User: The site I'm looking at poses a mixed problem for a binder. Greasy helix side chains sit beside a strand and loop with exposed backbone, and charges of both signs lie around them. The binder has to cover the grease and still satisfy the polar groups. The target is the methylated-DNA–protein-cysteine methyltransferase from Streblomastix strix, and the binder is a nanobody. Both are numbered sequentially along the chain shown.
Target sequence: MKKYAVFDTPIGKLTAEEDNGSITKLRCVDNSGIIESNTQLFDRLRVWLADYFAGKKSTDNIPVKPSGTEFQLEVWDQLQQIKYGETKTYGEIAKNIAKKRGIDKMSAQAVGQASNRNPIALLIPCHRMVGADGIGGYGHGNSGIESKRTLLKLEGHSNL
Starting nanobody sequence: QVQLVESGGGLVQAGGSLRLSCAASGRTSGLLAMGWFRQAPGKEREFVAAIYLKLGTTYYADSVKGRFTISRDNAKNTVYLQMNSLKPEDTAVYYCAANSLIASSLESPSEYNYWGQGTQVTVSS

This is the structural model for those sequences.
Amino acid sequence: MKKYAVFDTPIGKLTAEEDNGSITKLRCVDNSGIIESNTQLFDRLRVWLADYFAGKKSTDNIPVKPSGTEFQLEVWDQLQQIKYGETKTYGEIAKNIAKKRGIDKMSAQAVGQASNRNPIALLIPCHRMVGADGIGGYGHGNSGIESKRTLLKLEGHSNL
Amino acid sequence: QVQLVESGGGLVQAGGSLRLSCAASGRTSGLLAMGWFRQAPGKEREFVAAIYLKLGTTYYADSVKGRFTISRDNAKNTVYLQMNSLKPEDTAVYYCAANSLIASSLESPSEYNYWGQGTQVTVSS
Repeated sequence: MKKYAVFDTPIGKLTAEEDNGSITKLRCVDNSGIIESNTQLFDRLRVWLADYFAGKKSTDNIPVKPSGTEFQLEVWDQLQQIKYGETKTYGEIAKNIAKKRGIDKMSAQAVGQASNRNPIALLIPCHRMVGADGIGGYGHGNSGIESKRTLLKLEGHSNL
Repeated sequence: QVQLVESGGGLVQAGGSLRLSCAASGRTSGLLAMGWFRQAPGKEREFVAAIYLKLGTTYYADSVKGRFTISRDNAKNTVYLQMNSLKPEDTAVYYCAANSLIASSLESPSEYNYWGQGTQVTVSS
């Protein structure tokens, strides 16, 4: 059975979804009518979020299980490899996927579209993927790009 | 263990201004947010304003928006509440609060695990 919790964060109220011991969604959506549950996984997530927004690198390995197309899952797996305080460009991620698939080229635009569909903000760190010339888009938080800028600043990146 | 010490309260005429301070000491590195609550005689403690310390994101009760400003000086581990255009309805004991966990709402007093002793603000008409 799916369970839900709401967390007030600097990038907005995030609704978490848990299923079978994994986080399946963490995003800024309408939470009216949601019945919240207390679970040990949500307690771990609450600590993880508190540490993150206090500017600490959290060490807890919160289990995630996103649903999506095979390509989306591949992009989100690449995003999970980007360490706290680091960034990768859309093109770098596209190049990695093309290399793994044994093809010449992968669309950076398609990578960006898959990243914008990331169902699990922060834990799948799509905010760490940026454009070659600037910050790029972001599909989470109250103010999209401003939320992304906030997260990058928190991780030590000034003025992206 | 975190200790919070408020200062800056007092008596002021309606329309006047006061600046409250709250200095945090002890194990402050884990604090996430700080805020101000107030309690008038015979009433429940109500939310005034809050700030996330690292990022500076702020929240205000509707009754104080545009008149009160919360800010922080992280080097001094201090949070300020600038109160302008004060009204008799603002008369209360003002409490500083802090937490180290993500809340469902920063407006709820139950979400804060550290509290100051309070400072009296009295606005005369």
How does the nanobody meet this surface before anything changes?

Model: Keep in mind that everything here, structures and outcomes alike, is computed by models, and no experiment has tested it. In the starting model, three binder loops share the work. In CDR1, Leu32 lies against target Ala50, Phe53 and Ala54. In CDR2, Leu55 covers Pro10, Phe53, Thr150 and Leu154, while Tyr59 hydrogen-bonds to Asp8 and to the backbone of Thr9. In CDR3, Ile102 sits on Phe7, Leu49 and Ala50, and Ala103 pairs backbone to backbone with Asp8. This design is the first template.

User: Step 1 is N99A. Asn99 is at the start of the binder's CDR3 and has no steady contact with the target. What does alanine do there?

Model: The mutation is predicted to be deleterious, so the template stays unchanged. With Ala99 the model no longer settles on a reliable placement of the binder. The contacts don't explain this, since Asn99 has none to lose. One possibility is that its polar side chain helps hold the CDR3 loop in shape.

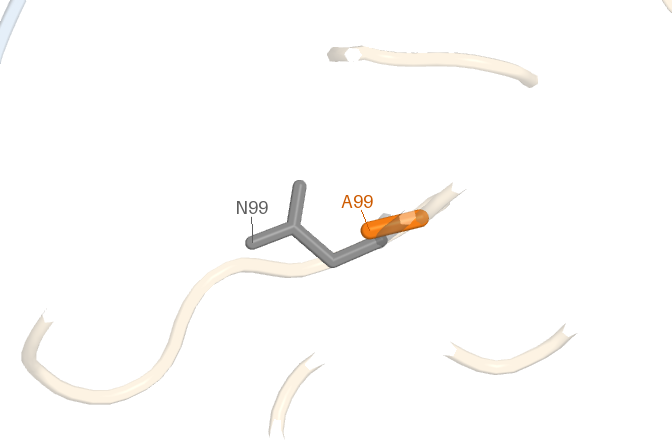
Close-up of N99A, with the old side chain in gray and the new one in orange; target residues would be blue, but none is close enough to be drawn. Dashes in these pictures mark polar contacts in a single prediction; some don't hold up in repeat predictions, and the text doesn't count them.

User: Step 2 is S105K, further along CDR3. Ser105 only grazes target Asp8. How does a long, positively charged side chain fare beside that acid?

Model: It is predicted to be neutral, and the template is kept. Lys105 still only grazes Asp8. Elsewhere, the backbone of binder Ile102 gains a hydrogen bond to target Arg46, but binder Glu107 now lies close to Asp8, and the two are both negative. That unfavorable pairing may offset the gain.

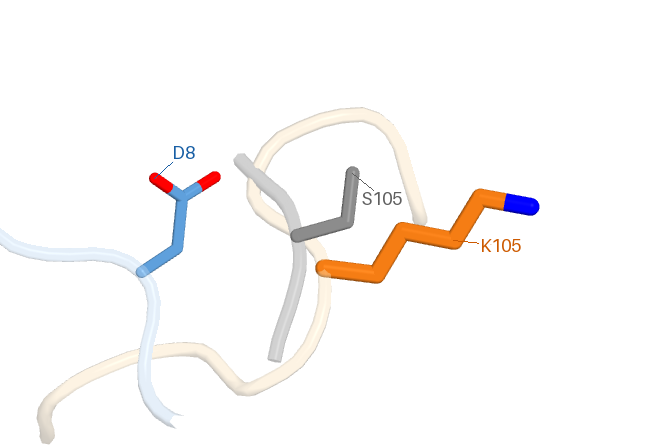
Close-up of S105K beside target Asp8.

User: Step 3 is I102F. Ile102, in the middle of CDR3, rests on target Phe7, Leu49 and Ala50. Does an aromatic ring suit that greasy patch?

Model: Predicted affinity decreases, and isoleucine stays in the template. The model finds no dependable pose for Phe102, so there are no new contacts to read. Phenylalanine is just as greasy but larger and flatter, so the likely trouble is fit, not polarity.

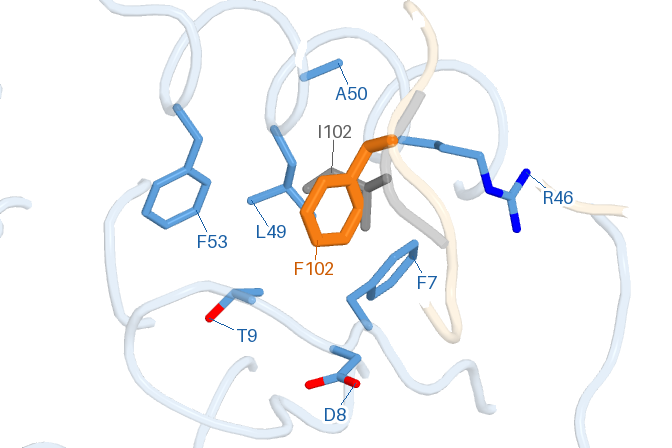
Close-up of I102F, with target Phe7, Asp8, Thr9, Arg46, Leu49, Ala50 and Phe53.

User: Step 4 is L32V, in CDR1. Leu32 covers target Ala50, Phe53 and Ala54. What happens when that side chain gets shorter but stays greasy?

Model: The mutation is predicted to be damaging, and the template keeps Leu32. The model loses confidence in where the binder sits. Valine is smaller than leucine, so it probably fills less of the space against the helix.

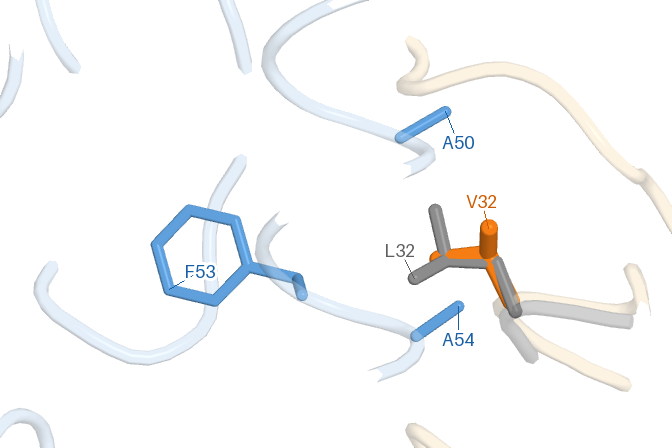
Close-up of L32V against target Ala50, Phe53 and Ala54.

User: Step 5 is Y52R, in CDR2. The side chain of Tyr52 hydrogen-bonds to the backbone of target Asp8, and its ring lies on Thr9 and Pro10. Arginine can also hydrogen-bond, and its charge is opposite to that of Asp8. Is that a fair trade?

Model: Not according to the predictions: the mutation is deleterious, and tyrosine remains. No trustworthy pose emerges for Arg52. The likely loss is the aromatic ring, which can lie on proline while the same side chain also makes a polar contact.

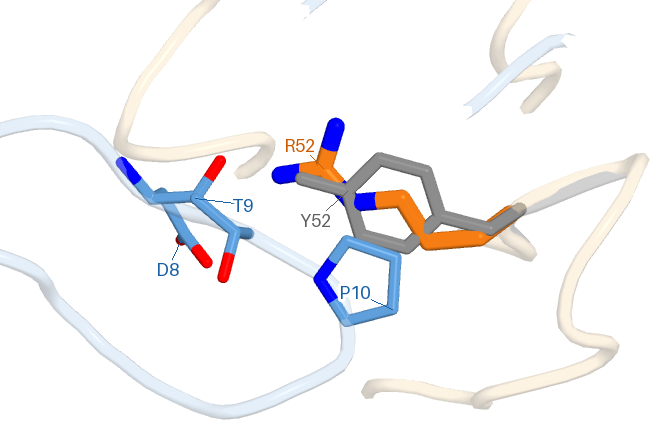
Close-up of Y52R, laid onto the earlier design's pose, with target Asp8, Thr9 and Pro10.

User: Step 6 is S104D, in CDR3. The side chain of Ser104 hydrogen-bonds to the backbone of target Val6. How does aspartate, only slightly larger but charged, behave there?

Model: Predicted affinity decreases, and the template keeps serine. The model cannot place Asp104 with any certainty. Target Asp8 and Glu36 both lie in this neighborhood, so another negative charge is probably unwelcome.

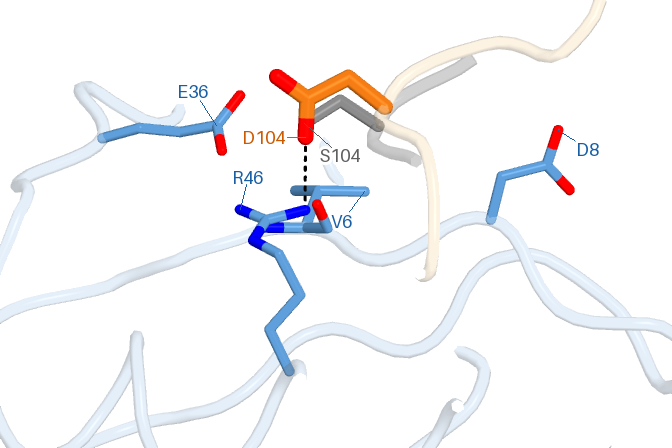
Close-up of S104D, with target Val6, Asp8, Glu36 and Arg46.

User: Step 7 is T57V, in CDR2. Thr57 rests on target Pro10. Valine is almost the same size and shape, but has no hydroxyl. Does that matter?

Model: It does: the mutation is predicted to be advantageous. T57V is carried forward, and the template now has Val57. The listed contact is the same as before, with Val57 resting on Pro10. Since the size barely changes, the gain probably comes from placing a less polar side chain against a greasy proline.

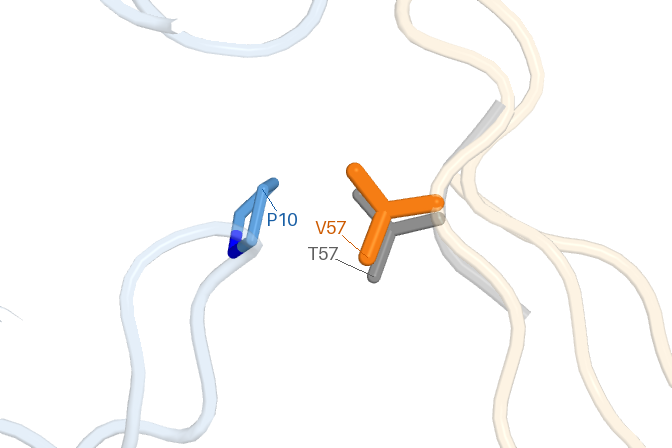
Close-up of T57V against target Pro10.

User: Step 8 is S100D, made on the template with Val57. Ser100, early in CDR3, just brushes target Ala50. What does a negative charge do at that spot?

Model: It is predicted to be deleterious, so Ser100 stays. The contacts alone would mislead here. Asp100 still just brushes Ala50, while Tyr52 gains hydrogen bonds to Asp8 and to the backbone of Thr9, and Tyr59 gains one to Asp8. Those additions don't rescue the design. A charge next to nonpolar alanine may be costly, but the contact list doesn't settle it.

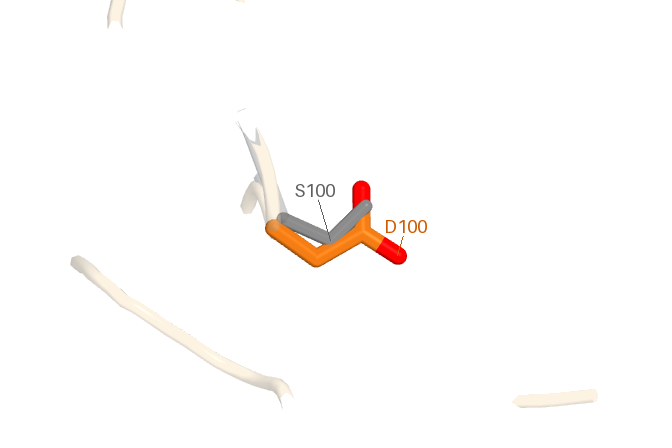
Close-up of S100D, where no target residue is close enough to be drawn.

User: Step 9 is S104V. In the current template, the side chain of Ser104 hydrogen-bonds to target Glu36 as well as to the backbone of Val6. What if this position becomes greasy instead?

Model: The predicted effect is strongly damaging, and the template holds on to Ser104. The model has no reliable placement for Val104. Valine's side chain cannot hydrogen-bond at all, so both of serine's polar contacts lose their partner, which is the likeliest reason.

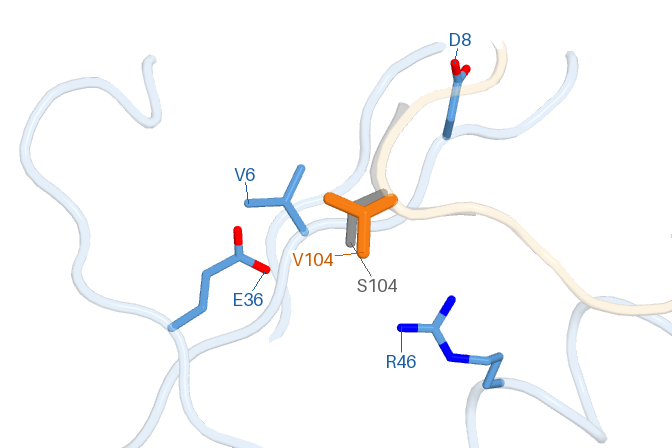
Close-up of S104V, with target Val6, Asp8, Glu36 and Arg46.

User: Step 10 stays at that position with S104W. The serine being replaced makes the same hydrogen bonds, to Glu36 and to the backbone of Val6. Tryptophan is far bigger, yet it can still form a hydrogen bond. Does that help?

Model: No, predicted affinity falls sharply again, and serine is retained. Trp104 also leaves the model without a convincing pose. Here size is the natural suspect, because a bulky ring system is unlikely to fit where a small serine sits.

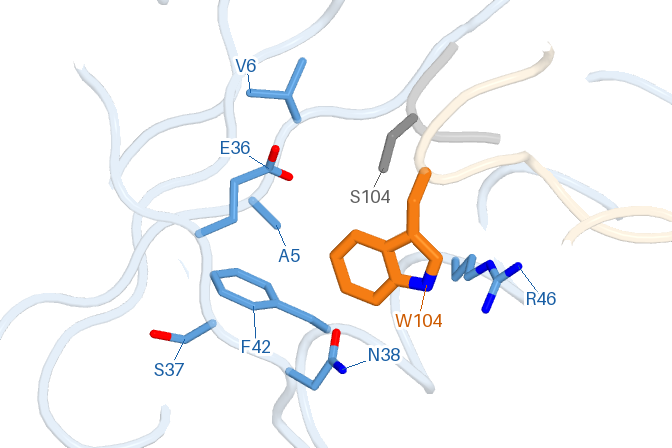
Close-up of S104W, with target Ala5, Val6, Glu36, Ser37, Asn38, Phe42 and Arg46.

User: Step 11 returns to the neighboring position with S105N. Ser105 lightly touches target Asp8 and Lys13, one negative and one positive. How does a larger but uncharged polar side chain do between them?

Model: This mutation is predicted to be beneficial, so the template now carries Val57 and Asn105. The visible contacts are unchanged: Asn105 touches Asp8 and Lys13 as lightly as serine did. They don't account for the gain. A neutral amide may simply suit a spot with both charges nearby.

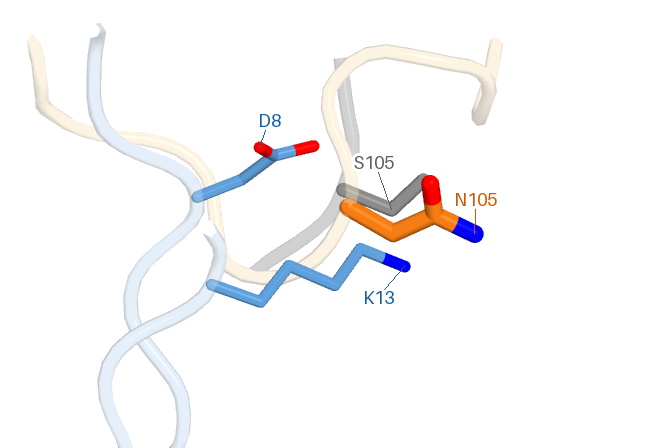
Close-up of S105N, with target Asp8 and Lys13.

User: Step 12 is A103G. Ala103, in CDR3, pairs backbone to backbone with target Asp8. What changes when its small side chain is removed?

Model: Very little: the mutation is predicted to be tolerated, with no clear change, and the template keeps alanine. Gly103 preserves the backbone pairing. Nearby, Ser104 trades its hydrogen bond to the backbone of Val6 for packing against Val6, and Lys54 now packs on Gly55. The pairing with Asp8 needs no side chain, which probably explains why the swap costs so little.

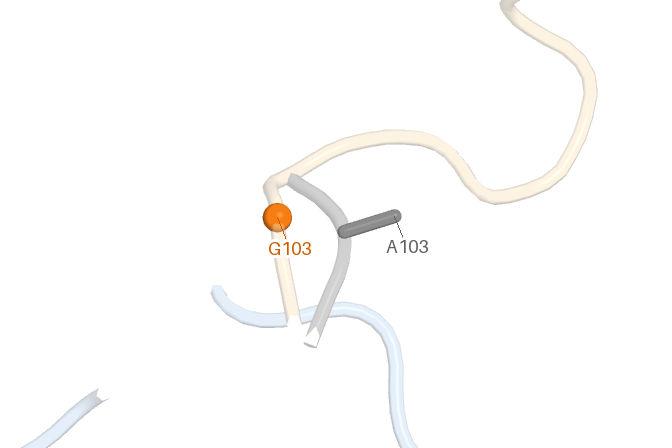
Close-up of A103G, where no target residue is close enough to be drawn.

User: Step 13 is N105R. In the template, Asn105 lightly touches target Asp8 and Lys13. What does a long, positive side chain do in its place?

Model: Predicted affinity decreases, and Asn105 stays. On paper the contacts look richer, because Arg105 packs on Val6 and forms a salt bridge with Glu36. Still, the model ranks it lower. One plausible cost is the second positive charge it brings near Lys13. The lesson is that a new salt bridge doesn't guarantee a better predicted binder.

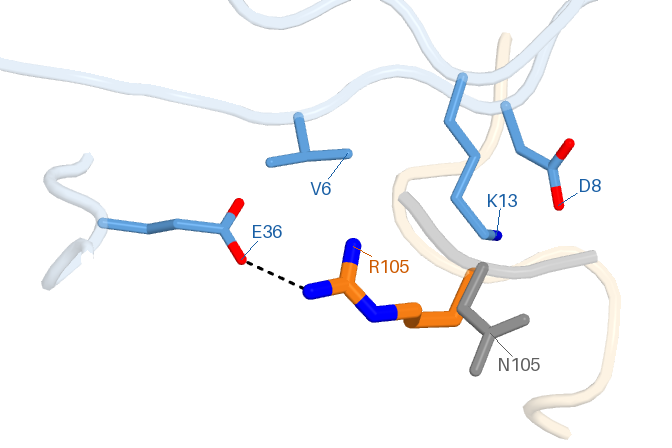
Close-up of N105R, with target Val6, Asp8, Lys13 and Glu36.

User: Step 14 is L101S, in CDR3. Leu101 makes only slight contact with target Ala50. What happens when this greasy residue becomes small and polar?

Model: The mutation is predicted to be beneficial and is carried forward, giving a template with Val57, Ser101 and Asn105. Ser101 makes slight contact with Arg46 as well as Ala50. Leucine was burying little against the target, so a polar residue probably suits this lightly covered spot better.

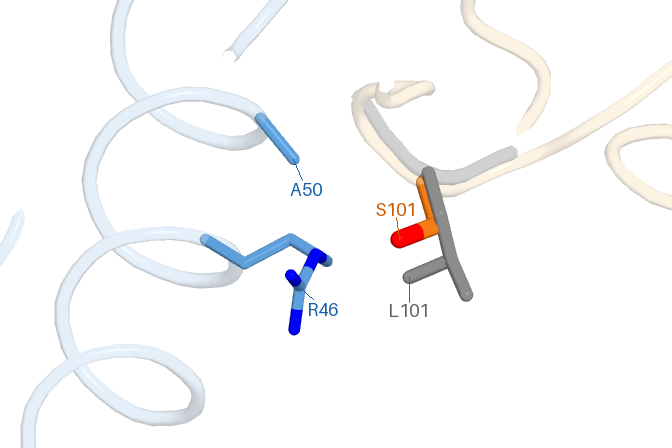
Close-up of L101S, with target Arg46 and Ala50.

User: Step 15 is A103Y. Ala103 still pairs through its backbone with target Asp8. Can a large aromatic side chain be added without disturbing that?

Model: The pairing survives, but the mutation is predicted to be damaging, so alanine remains. Tyr103 also packs on Arg46, while Ser104 again swaps its hydrogen bond to the Val6 backbone for packing on Val6. Glycine caused that same swap at no clear cost, so the swap alone is a poor explanation. The bulk of tyrosine is the likelier problem.

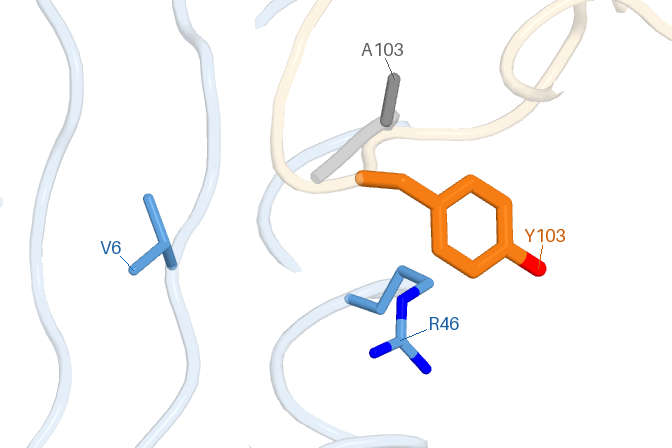
Close-up of A103Y, with target Val6 and Arg46.

User: Step 16 is K54R, in CDR2. Lys54 packs on target Ala54 and Leu154. Arginine keeps the positive charge, so is the exchange harmless?

Model: It is predicted to be deleterious, and the template keeps lysine. Arg54 still packs on Ala54 but loses Leu154. With the charge unchanged, the lost greasy contact is the most likely reason.

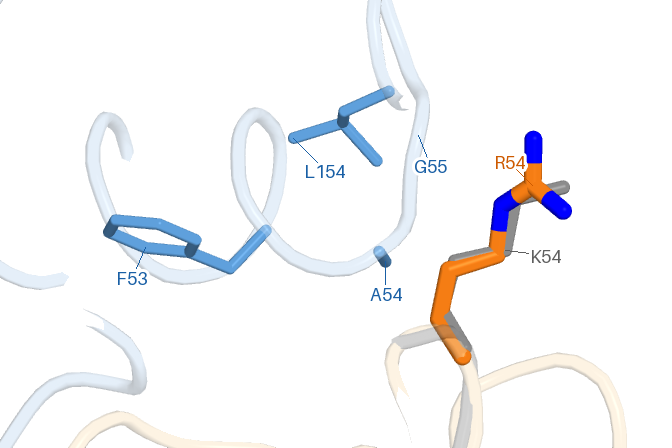
Close-up of K54R, with target Phe53, Ala54, Gly55 and Leu154.

User: Step 17 is G30A, in CDR1. Gly30 has no steady contact with the target. Does one added methyl group register?

Model: Hardly: it is predicted to be neutral, and glycine stays. Ala30 makes no steady contact either, so a small change here probably has little to act on.

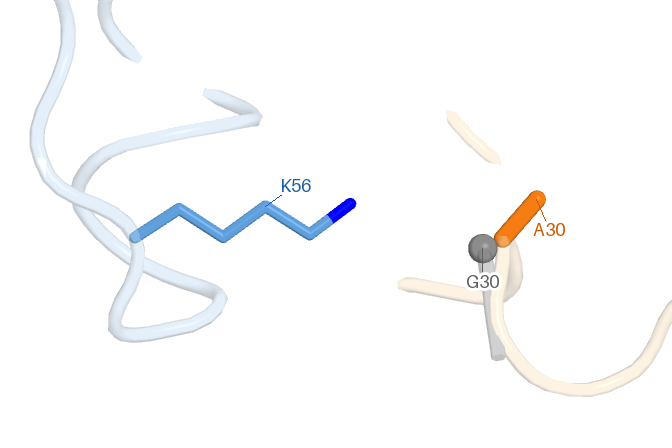
Close-up of G30A, with target Lys56.

User: Step 18 is Y52L. Tyr52 still hydrogen-bonds to the backbone of target Asp8 and packs on Thr9 and Pro10. Leucine keeps the grease but has neither the ring nor the hydroxyl. Is grease enough?

Model: It isn't: the predicted loss is large, and Tyr52 stays. The model gives no reliable pose for Leu52. Leucine cannot make the side-chain hydrogen bond, which is probably a good part of the cost.

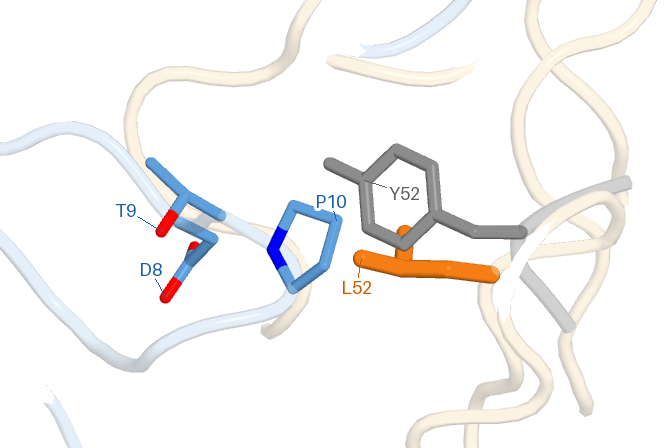
Close-up of Y52L, with target Asp8, Thr9 and Pro10.

User: Which design stands at the end, and how does it differ from the start?

Model: The best design is the template from step 14, the starting nanobody with T57V, S105N and L101S. Its predicted affinity is far better than the start's, and the model is confident of the interface. The main hydrophobic contacts persist. In addition, the backbone of Leu106 now hydrogen-bonds to Asp8, though that can't be pinned on any single mutation.
Final nanobody sequence: QVQLVESGGGLVQAGGSLRLSCAASGRTSGLLAMGWFRQAPGKEREFVAAIYLKLGVTYYADSVKGRFTISRDNAKNTVYLQMNSLKPEDTAVYYCAANSSIASNLESPSEYNYWGQGTQVTVSS

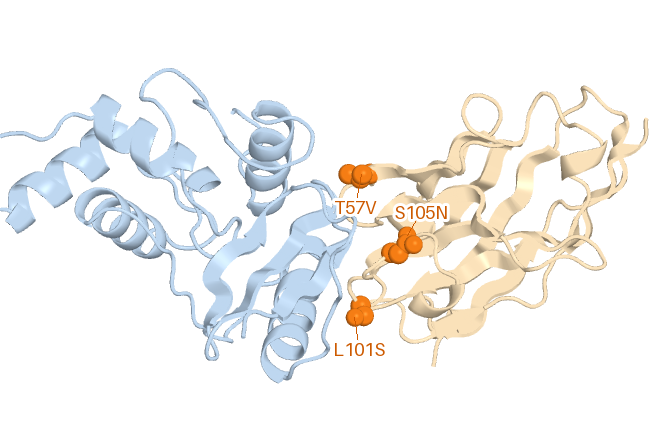
The whole final complex, with the target in pale blue, the binder in pale orange and the side chains that differ from the start as orange spheres.

User: So what does this target want from a binder?

Model: The predictions favor a snug greasy core with a precise polar edge. For the helix patch around Ala50 and Phe53, they favor leucine at 32 and isoleucine at 102; a shorter or an aromatic replacement does worse. Leu55 covers the same region but is never varied, so its importance is only inferred from its contacts. Lysine at 54 is preferred to arginine.

Along the strand and loop, position 52 favors tyrosine, which offers a ring and a hydrogen bond together; neither arginine nor leucine replaces it. Valine at 57 suits Pro10. Position 103 should stay small, so its backbone can pair with Asp8 without bulk in the way. Position 104 favors serine, small, polar and uncharged, over aspartate, valine and tryptophan.

At 105, asparagine is favored, while positive side chains bring no gain: lysine merely matches serine, and arginine falls below asparagine. Serine at 101 beats leucine where contact is slight. Avoid a negative charge at 100, and keep Asn99, though the reason for that is unclear. Above all, don't judge a mutation by added contacts alone: S100D and N105R both gain some and are still predicted to be worse.